# Designing a minibinder for an Activator of Hsp90 ATPase homologue

The target is Activator of Hsp90 ATPase homologue 1/2-like C-terminal domain-containing protein.

Target sequence: MNTADFTTTILVSQSPEEVFNAVTNVRGWWSEEIEGNTAAQNDQFDYHYEDVHRCKIELIEVIPNQKVVWLVKENYFNFTEDKTEWTGTKPTFEITAKDGKTELRFTHFGLTSEYECFEICRGAWTNYIQNSLKKLIETGKGEPNATGKPQTENEKRLSKS

Starting binder: MKTHLELFEEFKSEVLEEVDEFIKEHNVNDDYARKFLRELFANFDKMLELIIKLDLGLISEEEFEEKYERVRRRILAMMRRFKVYYTQR

A model of the two together, with the target as the first chain:
């Protein structure tokens, strides 16, 4: 039984400043449909993914080039009995210079294997951090969820590949 | 030796003691805590309901174990995020 908070780490050749700028460009790696502000302390934004997941996030701590802490203010999952289980948790980005490179450690404090969403959320976070955000940092272009018109449920899943 | 009810009462007591200590230590008194406590007691009620259903033969032991453990895990997850909420600002 794993009670540790979900964490994943990437290592890139870009500077801490470049990593920080990518992290705060949430539309560049998580979702193009983010509504609100994502870069400064006390900014708030809304995320949604179809009718499956909605949340409101506040940036409660921003230390330039070093740290960004999100607080999940509101949450809804359509696939869990505990619809709001992310609420009160803290997705946290920590940036450290390491041996001529930059380490980004993502930790979702509060998200543990006891959560109903854990396997789905672990998979999604791993993809967004290890793939989308890393690409945004390294190439300038990530793979956020696209804006667009809804399609059938099956076509939506296929169109995202 | 211990009945499901005795185990439940021990678990509930341990959770409430831990929550009470945390609330006192961090001087917690806000709407988030009130919502947390309301949900916590609702989940305790669900655990008790499952025990009663098992005792009355309304659910199988396999169904009881699956559902009871799921609620127990939910309570542990709730406690973790409750503490996280107040410990990083």
């Amino acid at each position: 039984m794993n009670t540790a908070d979900f964490t994943t780490t990437i290592l890139v050749s870009q500077s801490p400043e470049e990593v920080f700028n990518a992290v705060t460009n949430v539309r560049g790696w998580w979702s193009e449909e983010i509504e609100g502000n994502t870069a400064a302390q006390n900014d708030q934004f809304d995320y949604h993914y179809e009718d499956v997941h909605r949340c409101k996030i506040e940036l409660i701590e921003v230390i330039p080039n070093q740290k960004v802490v999100w607080l999940v203010k509101e949450n809804y999952f359509n696939f869990t009995e505990d619809k709001t289980e992310w609420t009160g948790t803290k997705p946290t980005f920590e940036i450290t210079a390491k041996d001529g490179k930059t380490e980004l450690r993502f930790t979702h404090f509060g998200l543990t294997s006891e959560y109903e969403c854990f396997e789905i959320c672990r998979g999604a976070w791993t993809n967004y951090i290890q793939n989308s955000l890393k690409k945004l940092i390294e190439t300038g272009k990530g793979e956020p969820n696209a804006t667009g018109k809804p399609q059938t449920e099956n076509e939506k899943r296929l169109s995202k590949s | 030796m211990k009945t499901h009810l005795e185990l439940f009462e021990e678990f509930k007591s341990e959770v409430l003691e831990e929550v009470d200590e945390f609330i006192k230590e961090h001087n917690v008194n806000d709407d988030y805590a009130r919502k947390f406590l309301r949900e916590l007691f609702a989940n305790f009620d669900k655990m008790l309901e499952l025990i009663i259903k098992l005792d009355l033969g309304l659910i199988s032991e396999e169904e009881f174990e699956e559902k009871y453990e799921r609620v127990r895990r939910r309570i542990l997850a709730m406690m973790r995020r409750f503490k996280v909420y107040y410990t990083q600002r």

Every structure and outcome here reflects a computer prediction, not a laboratory measurement.

## Helix 3 and the target's acidic loops

The starting binder has no reliable placement on the target, so L76, in its third helix, has no identifiable partner. Could L to N at position 76 cost the binder some of its grip?

No, the predicted grip tightens greatly, and the mutation is kept. N76 rests against the target's E114. A polar amide probably suits this charged neighbor better than a greasy leucine does.

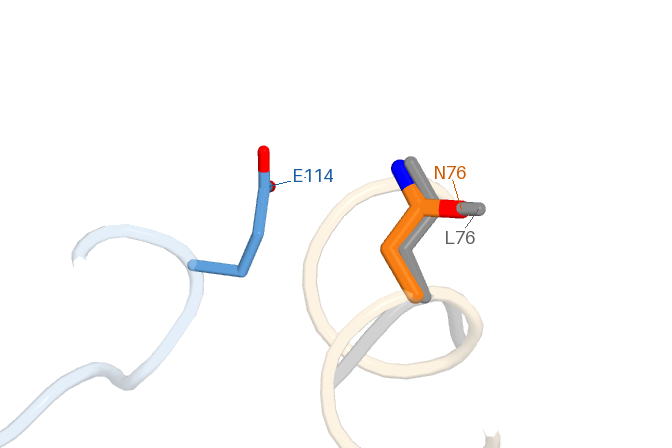
L to N at position 76 beside E114, with the old side chain gray, the new one orange and target residues blue. Dashes in these pictures mark polar contacts in a single prediction; the text goes by what most predictions agree on, which may be fewer bonds.

The binder's R70 forms a salt bridge with the target's E81. Is the mutant with R to L at position 70 a stronger binder than the best design so far?

Yes, it is predicted to be stronger, and it is carried forward. L70 leans on the target's E116 instead. The contacts do not explain why giving up a salt bridge helps.

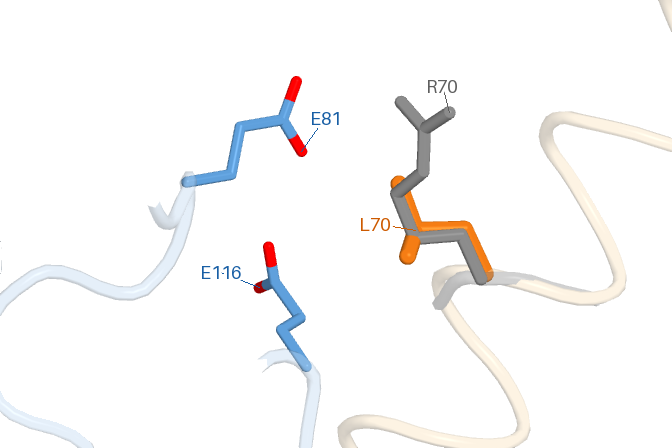
R to L at position 70, with the target's E81 and E116.

## The binder's tail and nearby helix

R89, in the binder's tail, lies against the target's F109. Is R to Q at position 89 expected to increase affinity?

Yes, an increase is expected, and Q89 stays. It still touches F109, and adds contact with the target's K90 and a backbone hydrogen bond to K67. Losing a positive charge may ease the approach to these lysines.

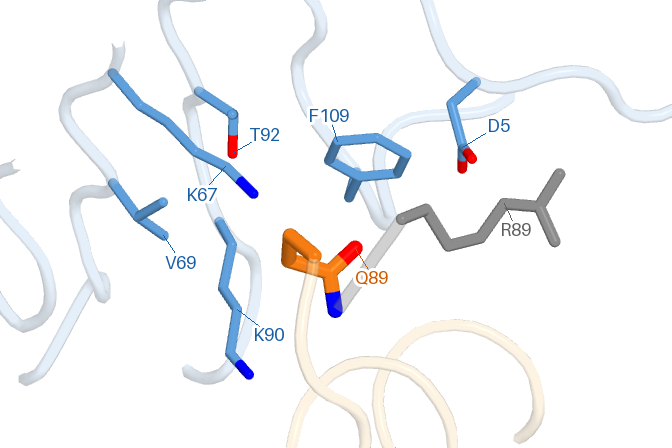
R to Q at position 89, near the target's K67, K90 and F109.

In helix 3, F64 and M79 make no lasting target contact. R81 forms a salt bridge with the target's D82, hydrogen bonds to Y115 and the E85 backbone, and lies against E85 and T89. Could F to Y at position 64, M to F at position 79 and R to Q at position 81 together cost the binder some grip?

Yes, the modelled grip loosens sharply, and the mutant is dropped. It has no reliable placement. Losing the arginine's network is a likely cause, though this mutant cannot separate the three mutations.

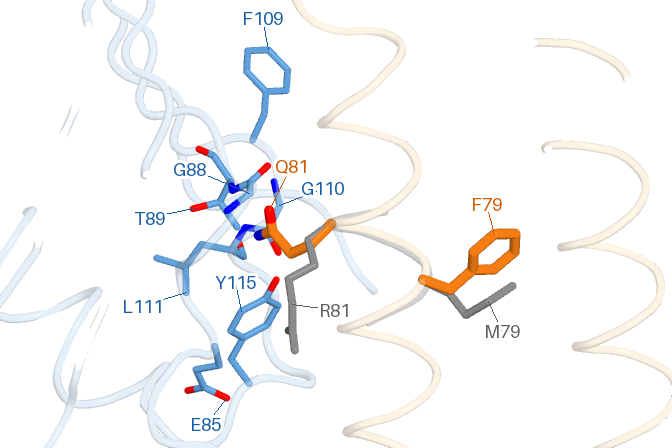
R to Q at position 81 and M to F at position 79, laid onto the earlier design's pose near the target's E85, T89 and Y115.

With the binder's R81 still engaging the target's D82, E85, T89 and Y115, is a mutant with only R to Q at position 81 a stronger binder?

No, it is predicted to be much weaker, and R81 remains. Again no convincing complex emerges, so this mutation alone is enough to unsettle the design. A shorter, neutral glutamine apparently cannot replace the arginine in this setting.

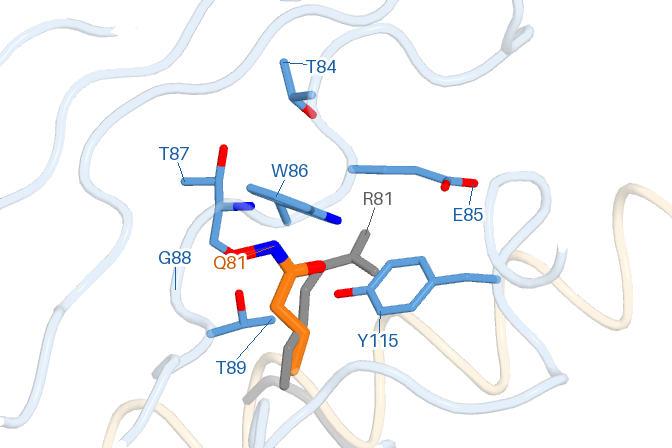
R to Q at position 81, with the target's T84, E85, T89 and Y115.

## Along helices 1 and 3

The binder's M78 has no regular partner on the target. Is M to Q at position 78 expected to increase affinity?

No; essentially no change is expected, and the mutation is set aside. Q78 finds no partner either, which probably explains the tie.

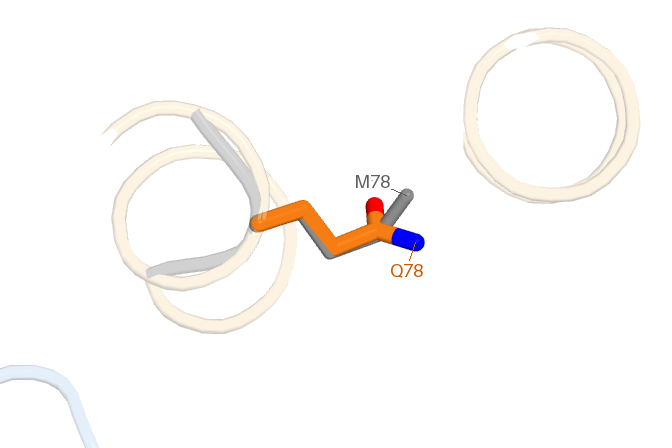
M to Q at position 78, with no target residue close enough to draw.

S13, in the binder's first helix, also lacks a lasting target contact. Could S to A at position 13 cost some grip?

No, the predicted grip stays about as before, and S13 is retained. Alanine generally favors helices, but it gains no contact here.

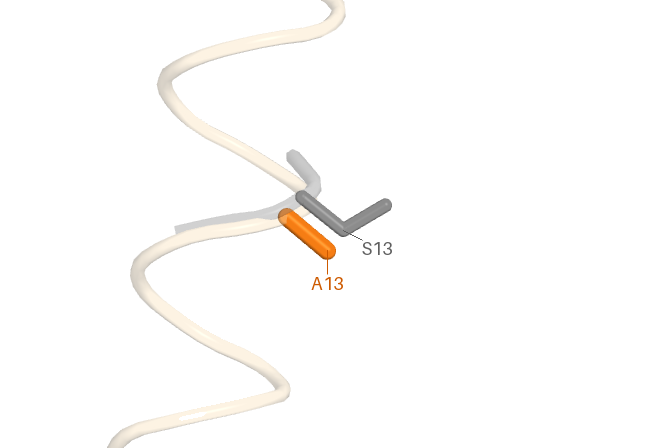
S to A at position 13, with no target residue within drawing range.

The binder's N76 sits against the target's E114. Is the mutant with N back to L at position 76 stronger than the best design so far?

No, it is modelled as weaker, so N76 stays. Leucine also touches E114, but the binder's R73 loses its salt bridge to that glutamate. Asparagine may provide the polar surroundings this charge pair needs.

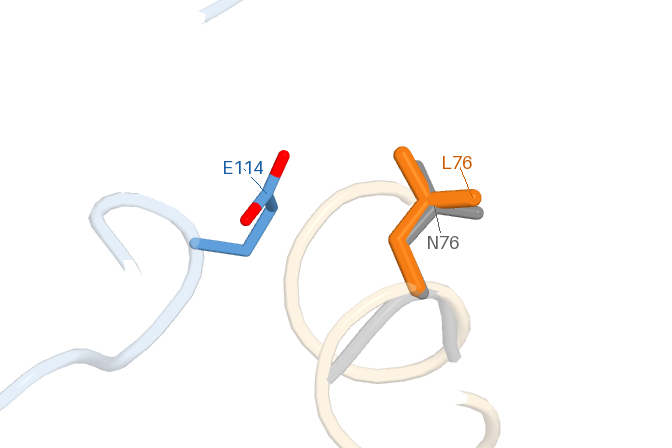
N to L at position 76, beside the target's E114.

The binder's M78 and K83 hold no consistent target contacts, while R81 keeps its network around the target's D82, E85, T89 and Y115. Are M to Q at position 78, R to Q at position 81 and K to Q at position 83 together expected to increase affinity?

Yes, an increase is expected, and all three are adopted. Q78 hydrogen bonds to the target's D82 and T84. Q81 hydrogen bonds to T84, including its backbone, and to Y115, which it also rests against. Q83 has no partner.

Elsewhere, the binder's Y32, E39 and V84 gain contacts with the target's T87, T84 and T89, respectively, while the binder's L70 and R80 slip off E116 and G110. Neither Q78 nor Q81 helped alone, so they may cooperate, though a role for Q83 cannot be excluded.

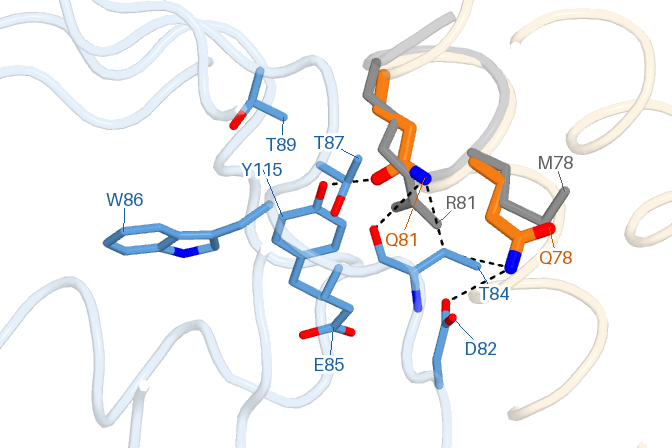
R to Q at position 81 and M to Q at position 78, with the target's D82, T84 and Y115.

## The tail against the target's strands

The binder's M79 makes no lasting contact. Its Q89 now touches the target's V69, K90 and F109 and has a backbone hydrogen bond to K67. Could M to H at position 79 with Q to I at position 89 loosen the grip?

No, the computed grip tightens, and both are kept. H79 has no partner, while I89 preserves the earlier contacts and adds the target's T92. A branched hydrophobic side chain plausibly suits this surface, but neither mutation is tested alone.

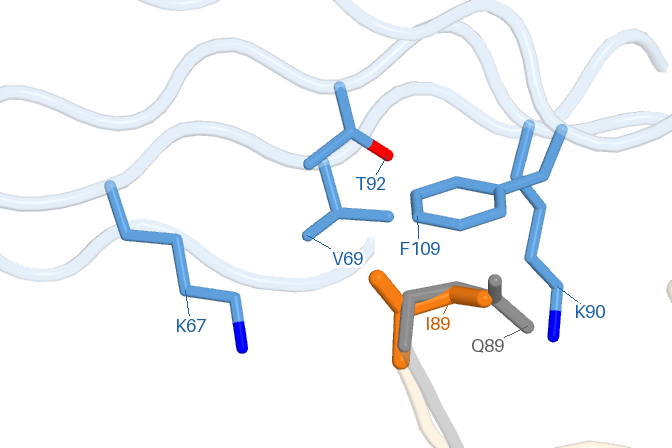
Q to I at position 89, near the target's K67, V69, K90, T92 and F109.

Given the binder's contacts from I89 to the target's K67, V69, K90, T92 and F109, is the mutant with I to T at position 89 a stronger binder?

No, it is predicted to be about equivalent, and I89 remains. Threonine loses V69 and T92 but keeps K90, F109 and the backbone bond to K67. The extra hydrophobic contact therefore seems dispensable.

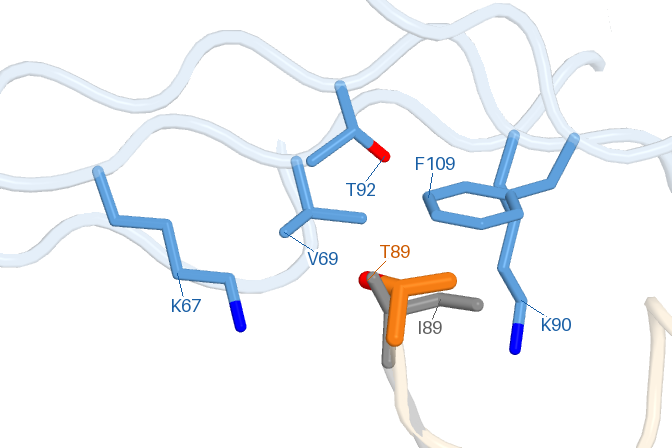
I to T at position 89, with the target's K67, V69, K90, T92 and F109.

## Helix 3 across the loops and strands

The binder's Q78 hydrogen bonds to the target's D82 and T84. Is Q back to M at position 78 expected to increase affinity?

No; a large decrease is expected, and Q78 stays. Methionine makes neither bond. The binder's R74 trades salt bridges with the target's E81 and E116 for one with D82. Near the target's T87, the binder's Y32 loses its packing and Q81 gains a bond to the backbone. This swap hardly mattered alongside R81, which suggests that Q81 depends on Q78.

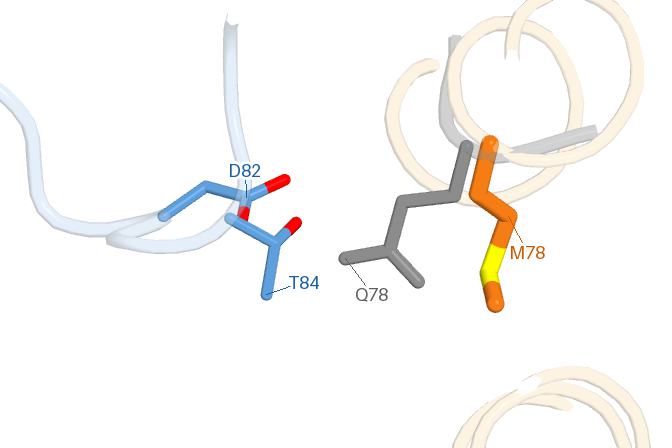
Q to M at position 78, with the target's D82 and T84.

In the best design so far, the binder's L70 again touches the target's E116. Could L to T at position 70 cost some grip?

No, the modelled grip is roughly unchanged, and L70 is retained. T70 has no regular partner, so the earlier gain here may owe more to removing arginine than to adding leucine.

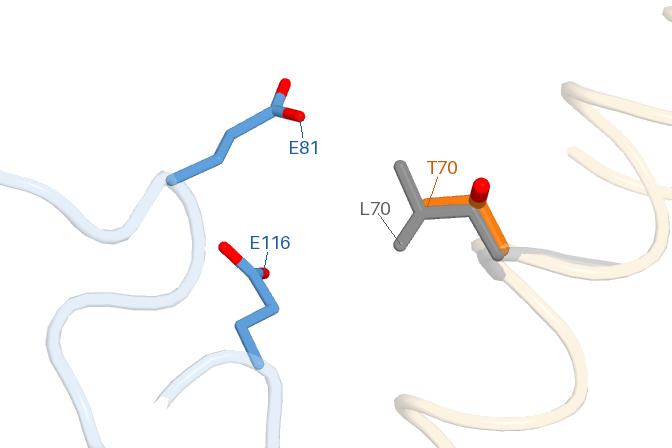
L to T at position 70, near the target's E81 and E116.

The binder's L70 contacts the target's E116, and its Q81 bonds to T84 and Y115. Is the mutant with L to K at position 70 and Q to L at position 81 a stronger binder?

No, it is predicted to be far weaker and is discarded. The binder's K70 and R74 gain salt bridges with the target's E81 and D82, respectively. L81 lies against the target's G88 and T89 without glutamine's hydrogen bonds, and the binder's Y32 loses hold of T87 and G88. The missing bonds are a plausible cause, but the renewed charge at position 70 may contribute.

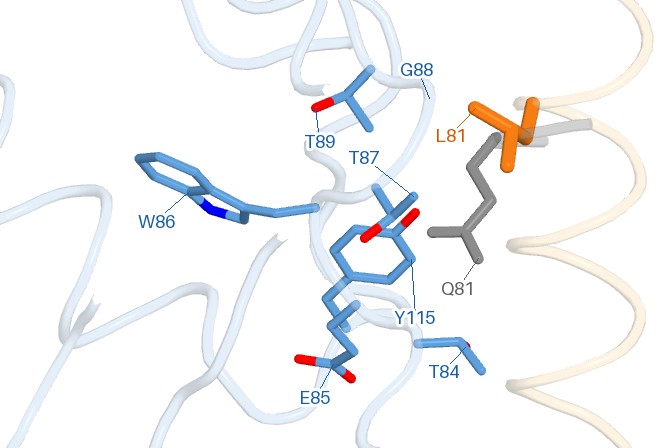
Q to L at position 81, with the target's T84, G88, T89 and Y115.

The binder's V84 nestles against the target's T89, K90 and F109, with a backbone hydrogen bond to K90. Q88, in the tail, has no lasting partner. Are V to A at position 84 and Q to M at position 88 expected to increase affinity?

No; a large decrease is expected, and neither is kept. The binder has no reliable placement. Alanine may be too small to fill valine's space, although M88 could share responsibility.

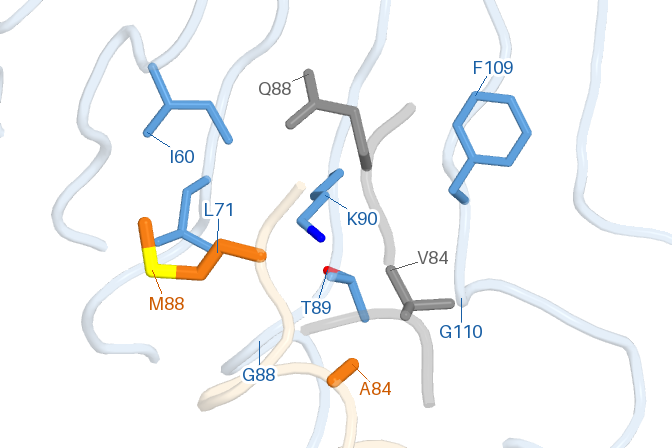
V to A at position 84 and Q to M at position 88, near the target's T89, K90 and F109.

## What the predictions favor

The best design overall carries L70, N76, Q78, H79, Q81, Q83 and I89. It has a confidently modelled interface and is predicted to bind far better than the start.

Final binder: MKTHLELFEEFKSEVLEEVDEFIKEHNVNDDYARKFLRELFANFDKMLELIIKLDLGLISEEEFEEKYELVRRRINAQHRQFQVYYTQI

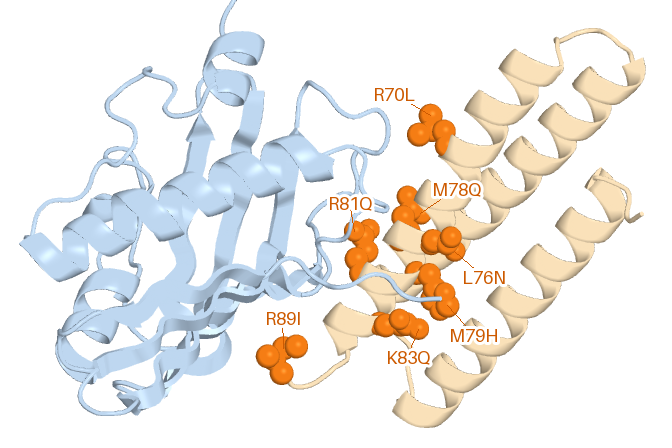
The final complex, with the target pale blue, the binder pale orange and side chains that differ from the start as orange spheres.

Against the target's acidic loops, the predictions favor a polar face on helix 3. The binder's N76 and R73 meet E114, while its paired Q78 and Q81 hydrogen bond to D82, T84 and Y115. The binder's R74 adds salt bridges to E81 and E116, and R80 one to D5, though these arginines are never mutated.

On the target's strands, the predictions favor hydrophobic packing with backbone hydrogen bonds. The binder's V84, Y85 and T87 all bond to K90, with V84 against F109, Y85 against L71, and the binder's Y32 over G88. Position 89 does well with uncharged isoleucine or threonine.

The modelled results argue against arginine at binder positions 70 and 89, leucine at 76, and Q81 without Q78. They also suggest caution about leucine at 81 or a smaller side chain at 84, each tested only in combination.